Mutating a nanobody against a DUF1795 domain-containing protein

The target is a DUF1795 domain-containing protein from a Chloroflexota bacterium.

Target sequence: MTESRQGEPLYYGMFKHADAKAGYAVWLPVGWTGLKMGKGHKGAVFFPESEAQDTYFSCESFKLRFAVTEQDVPVLREGFNAGLQALPGVDVESQDETVTPTLIGFDARFTFVEGEAKRKRWVRNIYWGKLQIVFIAQGSTSAEFDYWLPMFYHTMMTFEV

Starting nanobody, numbered sequentially rather than by an antibody scheme: QVQLVETGGGLVQAGGSLRLSCATSGFTIKFFDTGWYRQAPGKERELVASITKYGRIDYADSVKGRFTISRDNAKNTISLEMNSLKPDDTAVYYCNIDVYFDDGETNWGQGTQVTVSS

Predicted starting complex, target first:
């Protein structure tokens, strides 16, 4: 049995996680447990509570062969939507995209089934030139997602390239 | 810290089969590449099979077609099904999760002994 938490999460400040090889930076609450992915990947995962491993924020970047432009948006949108629809039991609550000359982004908040649990996830798929960055904020339940959302939101909205 | 426990080893006749399992704790495996390694006495540890977090699988040539790696992210387990075993497969088998710790160390468990008699 899970009860909704009251109030805001406790935190003691923010720190900048910058990864020059991955090509991005994000601001994260102090005290979140971080693990860097192995040498085959440029990314990391952060846990607000290290024993609650289904609630997390992750970031990973990929170098593309060709720079992404506005002409690529229809193909990228199709791929993003196909990825969402491949998730078991997916129920998309909101979706948005950003198209500027320098940054293309696809954004969705949704629930889906992972094993026997219903999760809530916010994904941002960002393209900047030859750089693709995937940000994921997940709550083990919708209630856990909502509890941590103010911090997820800050991190998602303040990334740097 | 990630903890790794390998099970399923034993003594088996040539041509036989074994299924190894690796239970992990501390962090979910879904964010990291994983694999099975083996080390025979007097030899260096070698990769047997790997499966990336995105599901790409690679095998050492010596086991291709005989061994199958799989992972179950929900159960935090990595498995190695070994068929048509040969005496040359005799080794201690280790699972590994490719995660970068602060000091750069890779954690290894105790491993599980596989002995194949002819």
């Amino acid at each position: 049995m899970t009860e909704s938490r009251q109030g805001e999460p406790l935190y003691y400040g923010m720190f900048k996680h910058a990864d020059a090889k991955a090509g991005y930076a994000v601001w994260l609450p102090v005290g979140w447990t971080g693990l860097k992915m192995g040498k085959g990947h440029k990314g990391a995962v952060f846990f607000p509570e290290s024993e609650a491993q289904d609630t997390y924020f992750s970031c990973e970047s990929f170098k593309l062969r060709f720079a992404v432009t506005e002409q690529d948006v229809p193909v990228l949108r199709e791929g993003f939507n196909a990825g969402l629809q491949a998730l078991p039991g997916v129920d998309v609550e909101s979706q948005d995209e950003t198209v500027t000359p320098t940054l293309i982004g696809f954004d969705a908040r949704f629930t889906f089934v992972e094993g026997e649990a219903k999760r809530k996830r916010w994904v941002r798929n960002i393209y900047w030139g030859k750089l693709q960055i995937v940000f994921i904020a997940q709550g083990s339940t919708s209630a856990e997602f909502d509890y941590w959302l103010p911090m997820f939101y800050h991190t998602m909205m303040t990334f740097e390239v | 810290q990630v903890q790794l426990v390998e099970t399923g080893g034993g003594l088996v006749q040539a041509g036989g089969s074994l299924r190894l399992s690796c239970a992990t704790s501390g962090f979910t495996i879904k964010f990291f590449d994983t694999g099975w390694y083996r080390q025979a006495p007097g030899k260096e540890r070698e990769l047997v099979a790997s499966i990336t977090k995105y599901g790409r699988i690679d095998y050492a040539d010596s086991v291709k077609g005989r061994f199958t790696i799989s992972r179950d992210n929900a159960k935090n387990t990595i498995s190695l099904e070994m068929n048509s075993l040969k005496p040359d497969d005799t080794a201690v088998y280790y699972c590994n999760i490719d995660v970068y710790f602060d000091d750069g160390e890779t954690n290894w468990g105790q491993g599980t002994q596989v002995t194949v008699s002819s």

All structures and binding outcomes here are predicted by computation, and none has been measured.

1. Q: Binder Lys53, in CDR2, lies against target Met37 and His41 and forms a salt bridge with Glu60. If we mutate lysine 53 to tyrosine, which binds more strongly, the variant or the starting design? A: The starting design, by a wide predicted margin, so it remains the running best. The variant cannot be placed reliably on the target. A likely reason is that neutral, bulky tyrosine cannot replace the charge pairing with Glu60.

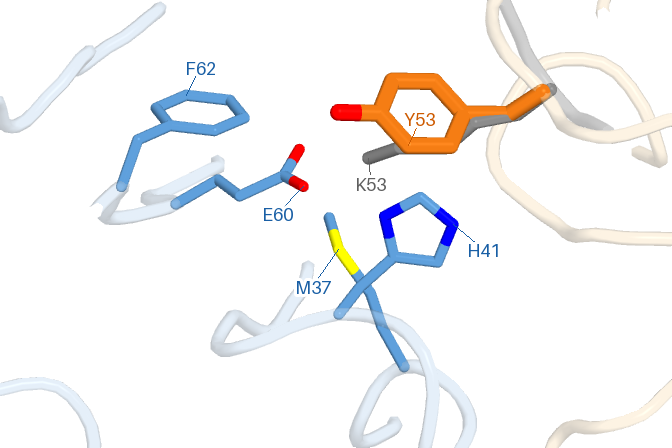
Lysine 53 to tyrosine, overlaid on the earlier pose, with the old side chain gray, the new one orange, and target Met37, His41, Glu60 and Phe62 blue. In every panel, a dashed line is a polar contact in that particular model; a bond that most other predictions lack is treated as absent in the text.

2. Q: Binder Phe32, in CDR1, rests on target Leu35 and Met37. In what direction, if any, does binding move with phenylalanine 32 to methionine plus lysine 53 to tyrosine? A: Sharply downward, in the prediction, and no dependable bound structure emerges. The mutation at 53 does comparable harm alone, so this step says little about Met32.

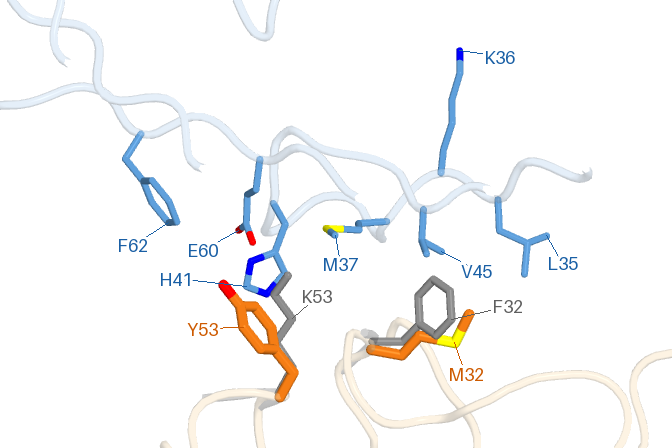
Phenylalanine 32 to methionine and lysine 53 to tyrosine, overlaid on the earlier pose, near target Leu35, Met37, His41 and Glu60.

3. Q: Binder Phe31, in CDR1, sits against target Val45, Phe47 and Tyr56. Would phenylalanine 31 to serine help or hurt the interaction? A: It is predicted to hurt badly, leaving the binder's placement uncertain. Small, polar serine probably cannot cover this hydrophobic patch on the target's strands.

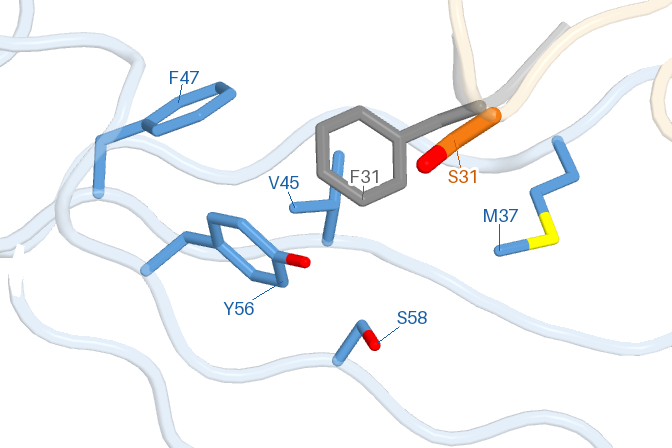
Phenylalanine 31 to serine, overlaid on the earlier pose, near target Val45, Phe47 and Tyr56.

4. Q: If we introduce phenylalanine 31 to isoleucine against that same patch, should we expect the binder to improve? A: No, expect a steep decline. The modelled complex is too uncertain to show new contacts. Hydrophobicity alone seems insufficient, perhaps because branched isoleucine lacks the ring's reach and flat face.

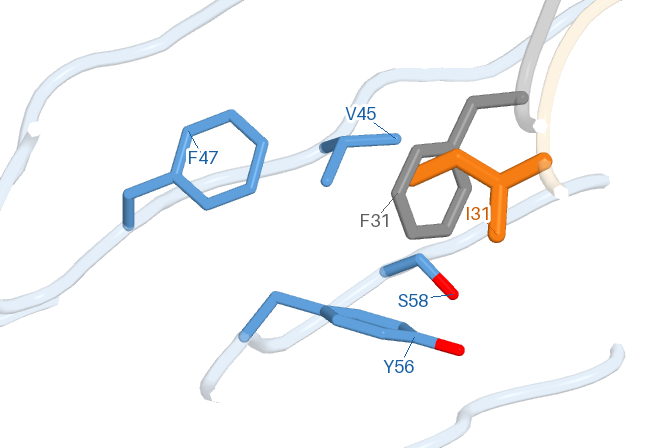
Phenylalanine 31 to isoleucine, with target Val45, Phe47, Tyr56 and Ser58.

5. Q: Does the binder gain or lose affinity with phenylalanine 31 to methionine, which offers target Val45, Phe47 and Tyr56 a flexible nonpolar chain? A: It loses a great deal of predicted affinity and finds no convincing binding position. Flexibility apparently does not make up for losing a ring beside the target's aromatic residues.

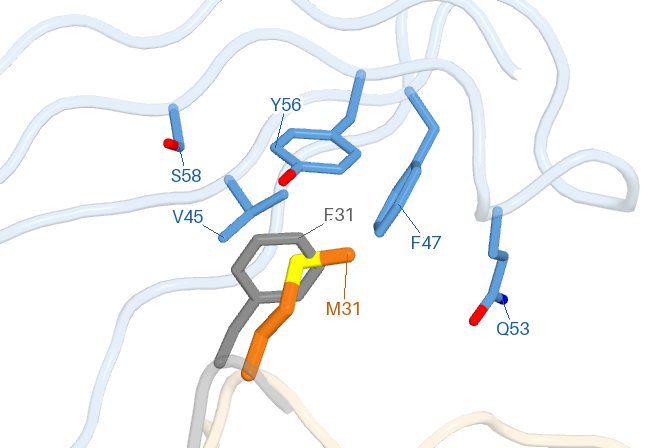
Phenylalanine 31 to methionine, near target Val45, Phe47 and Tyr56.

6. Q: Binder Tyr54, in CDR2, touches target His41, Glu60 and Phe62 and hydrogen-bonds to Glu60. Does tyrosine 54 to glycine leave binding unchanged? A: Yes, predicted binding is about the same, and the running best keeps tyrosine. Gly54 makes no lasting contact with the target, so the contacts do not explain why the loss is tolerated.

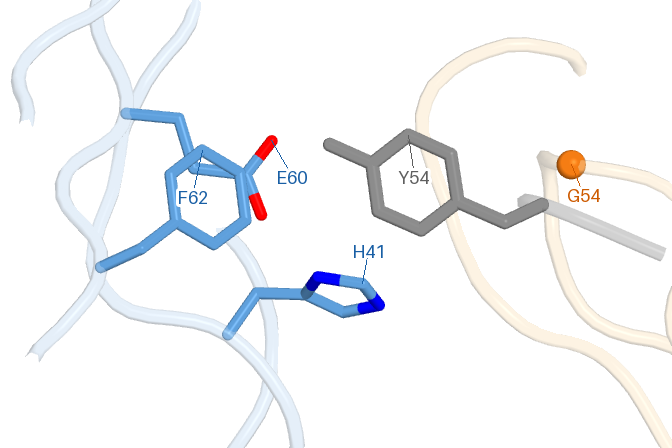
Tyrosine 54 to glycine, with target His41, Glu60 and Phe62.

7. Q: Binder Thr28, in CDR1, leans on target Gln53 and makes a backbone hydrogen bond to it, while binder Arg56, in CDR2, has no regular target partner. Rank threonine 28 to serine plus arginine 56 to serine against the running best: which binds more strongly? A: The variant is predicted to be stronger, and both mutations are carried forward. Ser28 keeps the hydrogen bond but gives up the packing, and Ser56 also has no regular partner. These contacts do not account for the gain, and neither mutation can be credited alone.

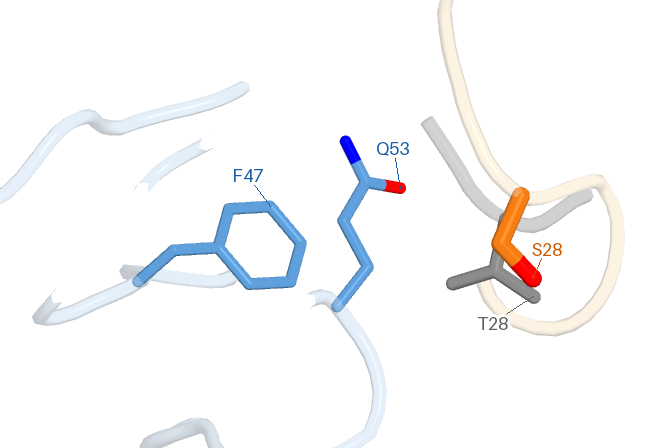
Threonine 28 to serine, with target Phe47 and Gln53.

8. Q: Binder Ser28 bonds to target Gln53, and binder Phe31 covers the hydrophobic patch. Which way, if any, do serine 28 to aspartate and phenylalanine 31 to tyrosine together move binding? A: Far downward, as computed, with no trustworthy bound arrangement. The added hydroxyl may suit the patch poorly, or aspartate may repel nearby target Asp54; this step cannot separate the two.

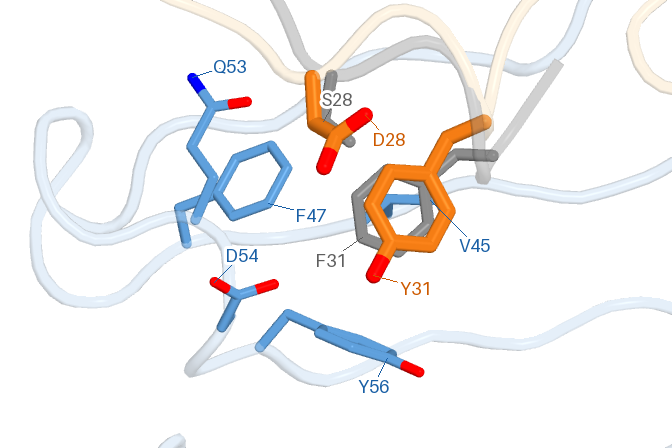
Serine 28 to aspartate and phenylalanine 31 to tyrosine, with target Val45, Phe47, Gln53, Asp54 and Tyr56.

9. Q: Binder Asp98, in CDR3, lies against target Gly38, pairs with it backbone to backbone, and hydrogen-bonds to the backbone of Lys39. Would aspartate 98 to tyrosine help or hurt? A: Neither, really, in the prediction, so aspartate stays. Tyr98 preserves the Gly38 contacts but not the Lys39 bond. Binder Lys53 also loses its packing against target His41, as does binder Tyr54 against Glu60 and Phe62. The backbone pairing, which either residue can supply, may be what matters most at 98.

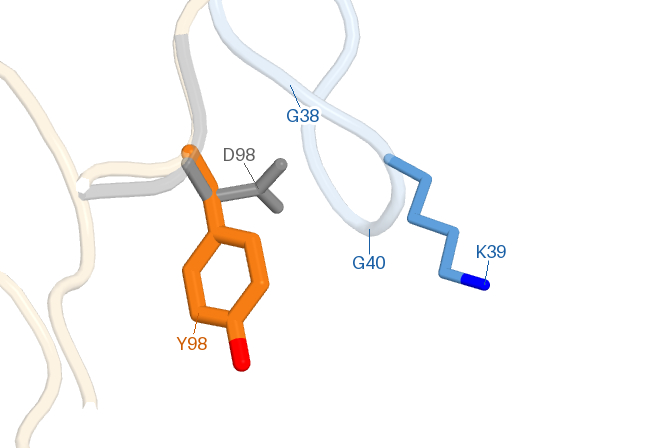
Aspartate 98 to tyrosine, with target Gly38, Lys39 and Gly40.

10. Q: In the running best, Gly26 of CDR1 only grazes target Gln53. Should we expect glycine 26 to histidine to improve the binder? A: No, expect no meaningful change, and glycine is retained. His26 makes similarly faint contact, which suggests that its ring finds little to engage.

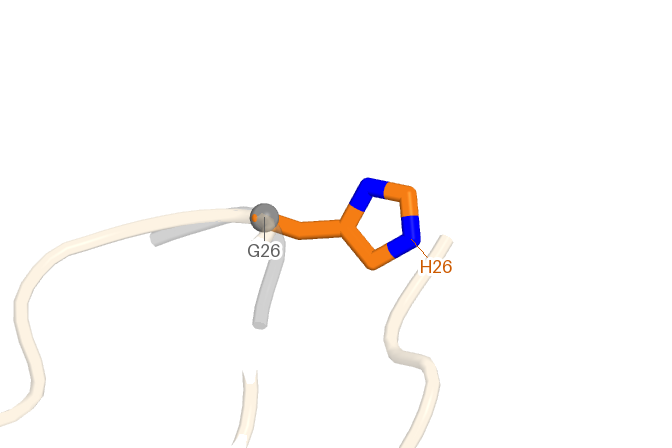
Glycine 26 to histidine, with no target residue near enough to draw.

11. Q: Binder Phe31 still meets target Val45, Phe47 and Tyr56. Does phenylalanine 31 to proline gain or lose affinity? A: Predicted affinity falls heavily, and the binder has no well-defined position on the target. Losing the aromatic ring is again the likely cause, and proline may also distort the loop.

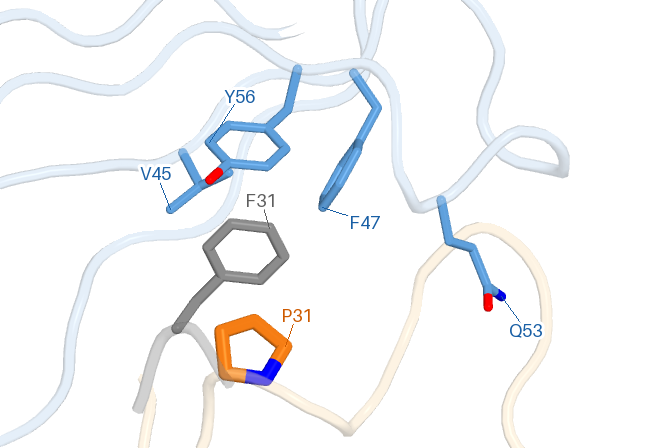
Phenylalanine 31 to proline, with target Val45, Phe47, Gln53 and Tyr56.

12. Q: Binder Phe27, in CDR1, presses against target Leu35. Does phenylalanine 27 to isoleucine leave binding unchanged? A: No, predicted binding rises greatly, and the variant becomes the running best. Ile27 contacts the same leucine, so no new partner explains the gain. The smaller aliphatic side chain may fit Leu35 better or let the loop settle more comfortably.

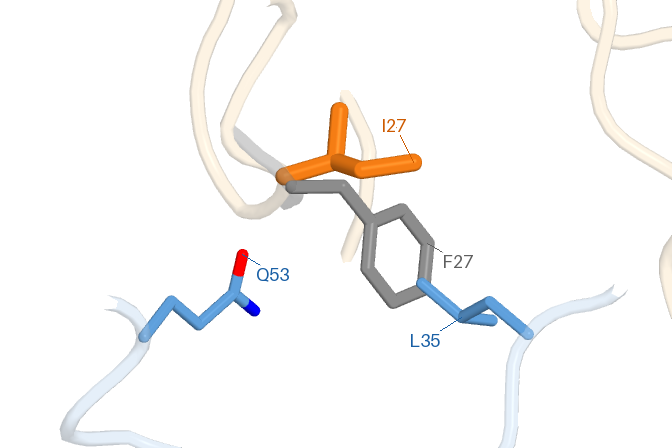
Phenylalanine 27 to isoleucine, with target Leu35 and Gln53.

13. Q: Binder Ile27 now rests on target Leu35. Rank isoleucine 27 to tyrosine against the running best: which binds more strongly? A: The running best is predicted to be far stronger. Tyr27 still reaches Leu35, but both aromatic residues trail isoleucine here, suggesting that a large ring fits awkwardly.

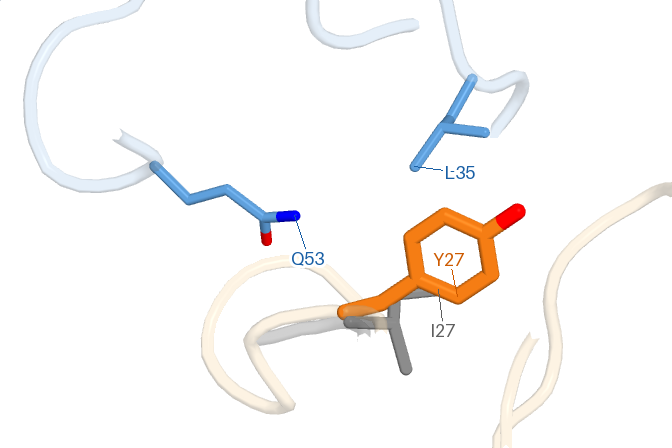
Isoleucine 27 to tyrosine, with target Leu35 and Gln53.

14. Q: Binder Thr106, in CDR3, has no persistent contact with the target. In what direction, if any, does threonine 106 to serine move binding? A: Upward, by prediction, and the mutation joins the running best. Ser106 has no persistent contact either, but binder Asp98 gains a hydrogen bond to the backbone of target Gly40, while binder Tyr54 stops packing against target Glu60. Removing a methyl group may act indirectly, by letting CDR3 adjust.

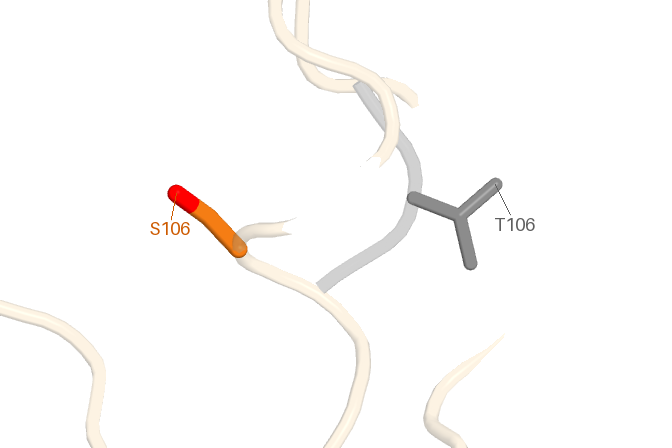
Threonine 106 to serine, with the earlier binder overlaid on the new pose and no target residue near enough to draw.

15. Q: Binder Tyr54 now lies against target His41 and Phe62 and hydrogen-bonds to Glu60. Would tyrosine 54 to serine help or hurt? A: It is predicted to hurt, so tyrosine stays. Ser54 holds no stable target contact, and the bond from binder Asp98 to target Gly40 disappears. Glycine sheds the ring without clear cost in step 6, so ring loss is an incomplete explanation; the intervening mutations or glycine's backbone freedom may make the difference.

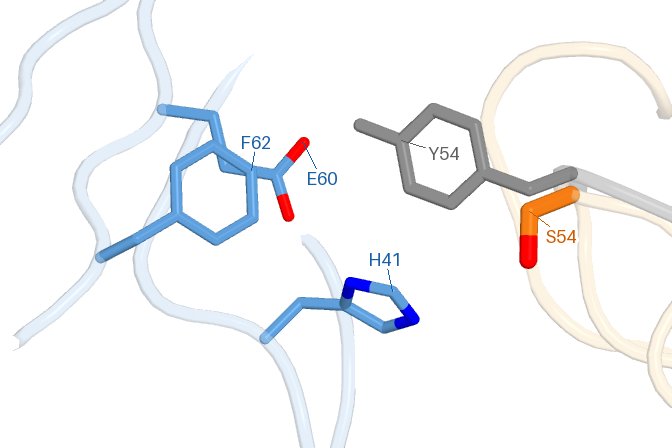
Tyrosine 54 to serine, with target His41, Glu60 and Phe62.

The best design overall comes from step 14 and combines phenylalanine 27 to isoleucine, threonine 28 to serine, arginine 56 to serine and threonine 106 to serine. It is predicted to bind far better than the start, with a confidently modelled interface.

Final sequence: QVQLVETGGGLVQAGGSLRLSCATSGISIKFFDTGWYRQAPGKERELVASITKYGSIDYADSVKGRFTISRDNAKNTISLEMNSLKPDDTAVYYCNIDVYFDDGESNWGQGTQVTVSS

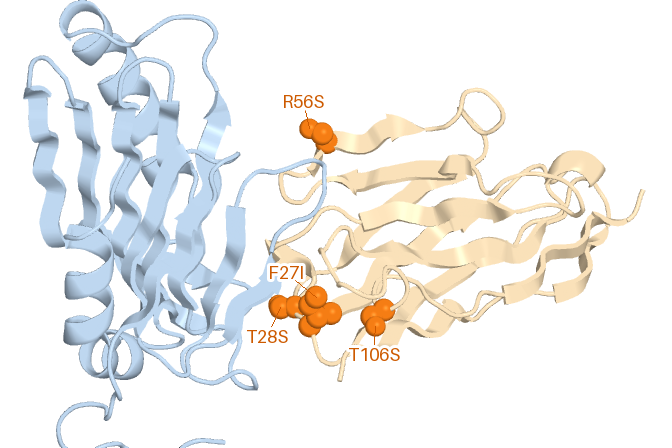
The whole final complex, with the target pale blue, the binder pale orange and the side chains that differ from the start as orange spheres.

Against this target, the predictions favor phenylalanine at binder position 31, covering target Val45, Phe47 and Tyr56, and aliphatic isoleucine at 27, against target Leu35. They favor lysine over tyrosine at binder position 53, probably for its charge opposite target Glu60. Serine is preferred at 106, as is the pair of serines at 28 and 56, although 56 and 106 make no regular target contact.

In the modelled interface, binder Asp98 and Tyr100 pair backbones with target Gly38 and Lys36, and position 98 also tolerates tyrosine. Binder Lys30 forms salt bridges with target Asp54 and Glu114, binder Phe32 covers target Leu35 and Met37, and binder Asp33 hydrogen-bonds to target His41, though no step isolates the needs of positions 30, 32, 33 or 100.

The predictions argue against giving the binder serine, isoleucine, methionine or proline at 31, tyrosine at 31 together with aspartate at 28, phenylalanine or tyrosine at 27, tyrosine at 53 and, in the final design, serine at 54.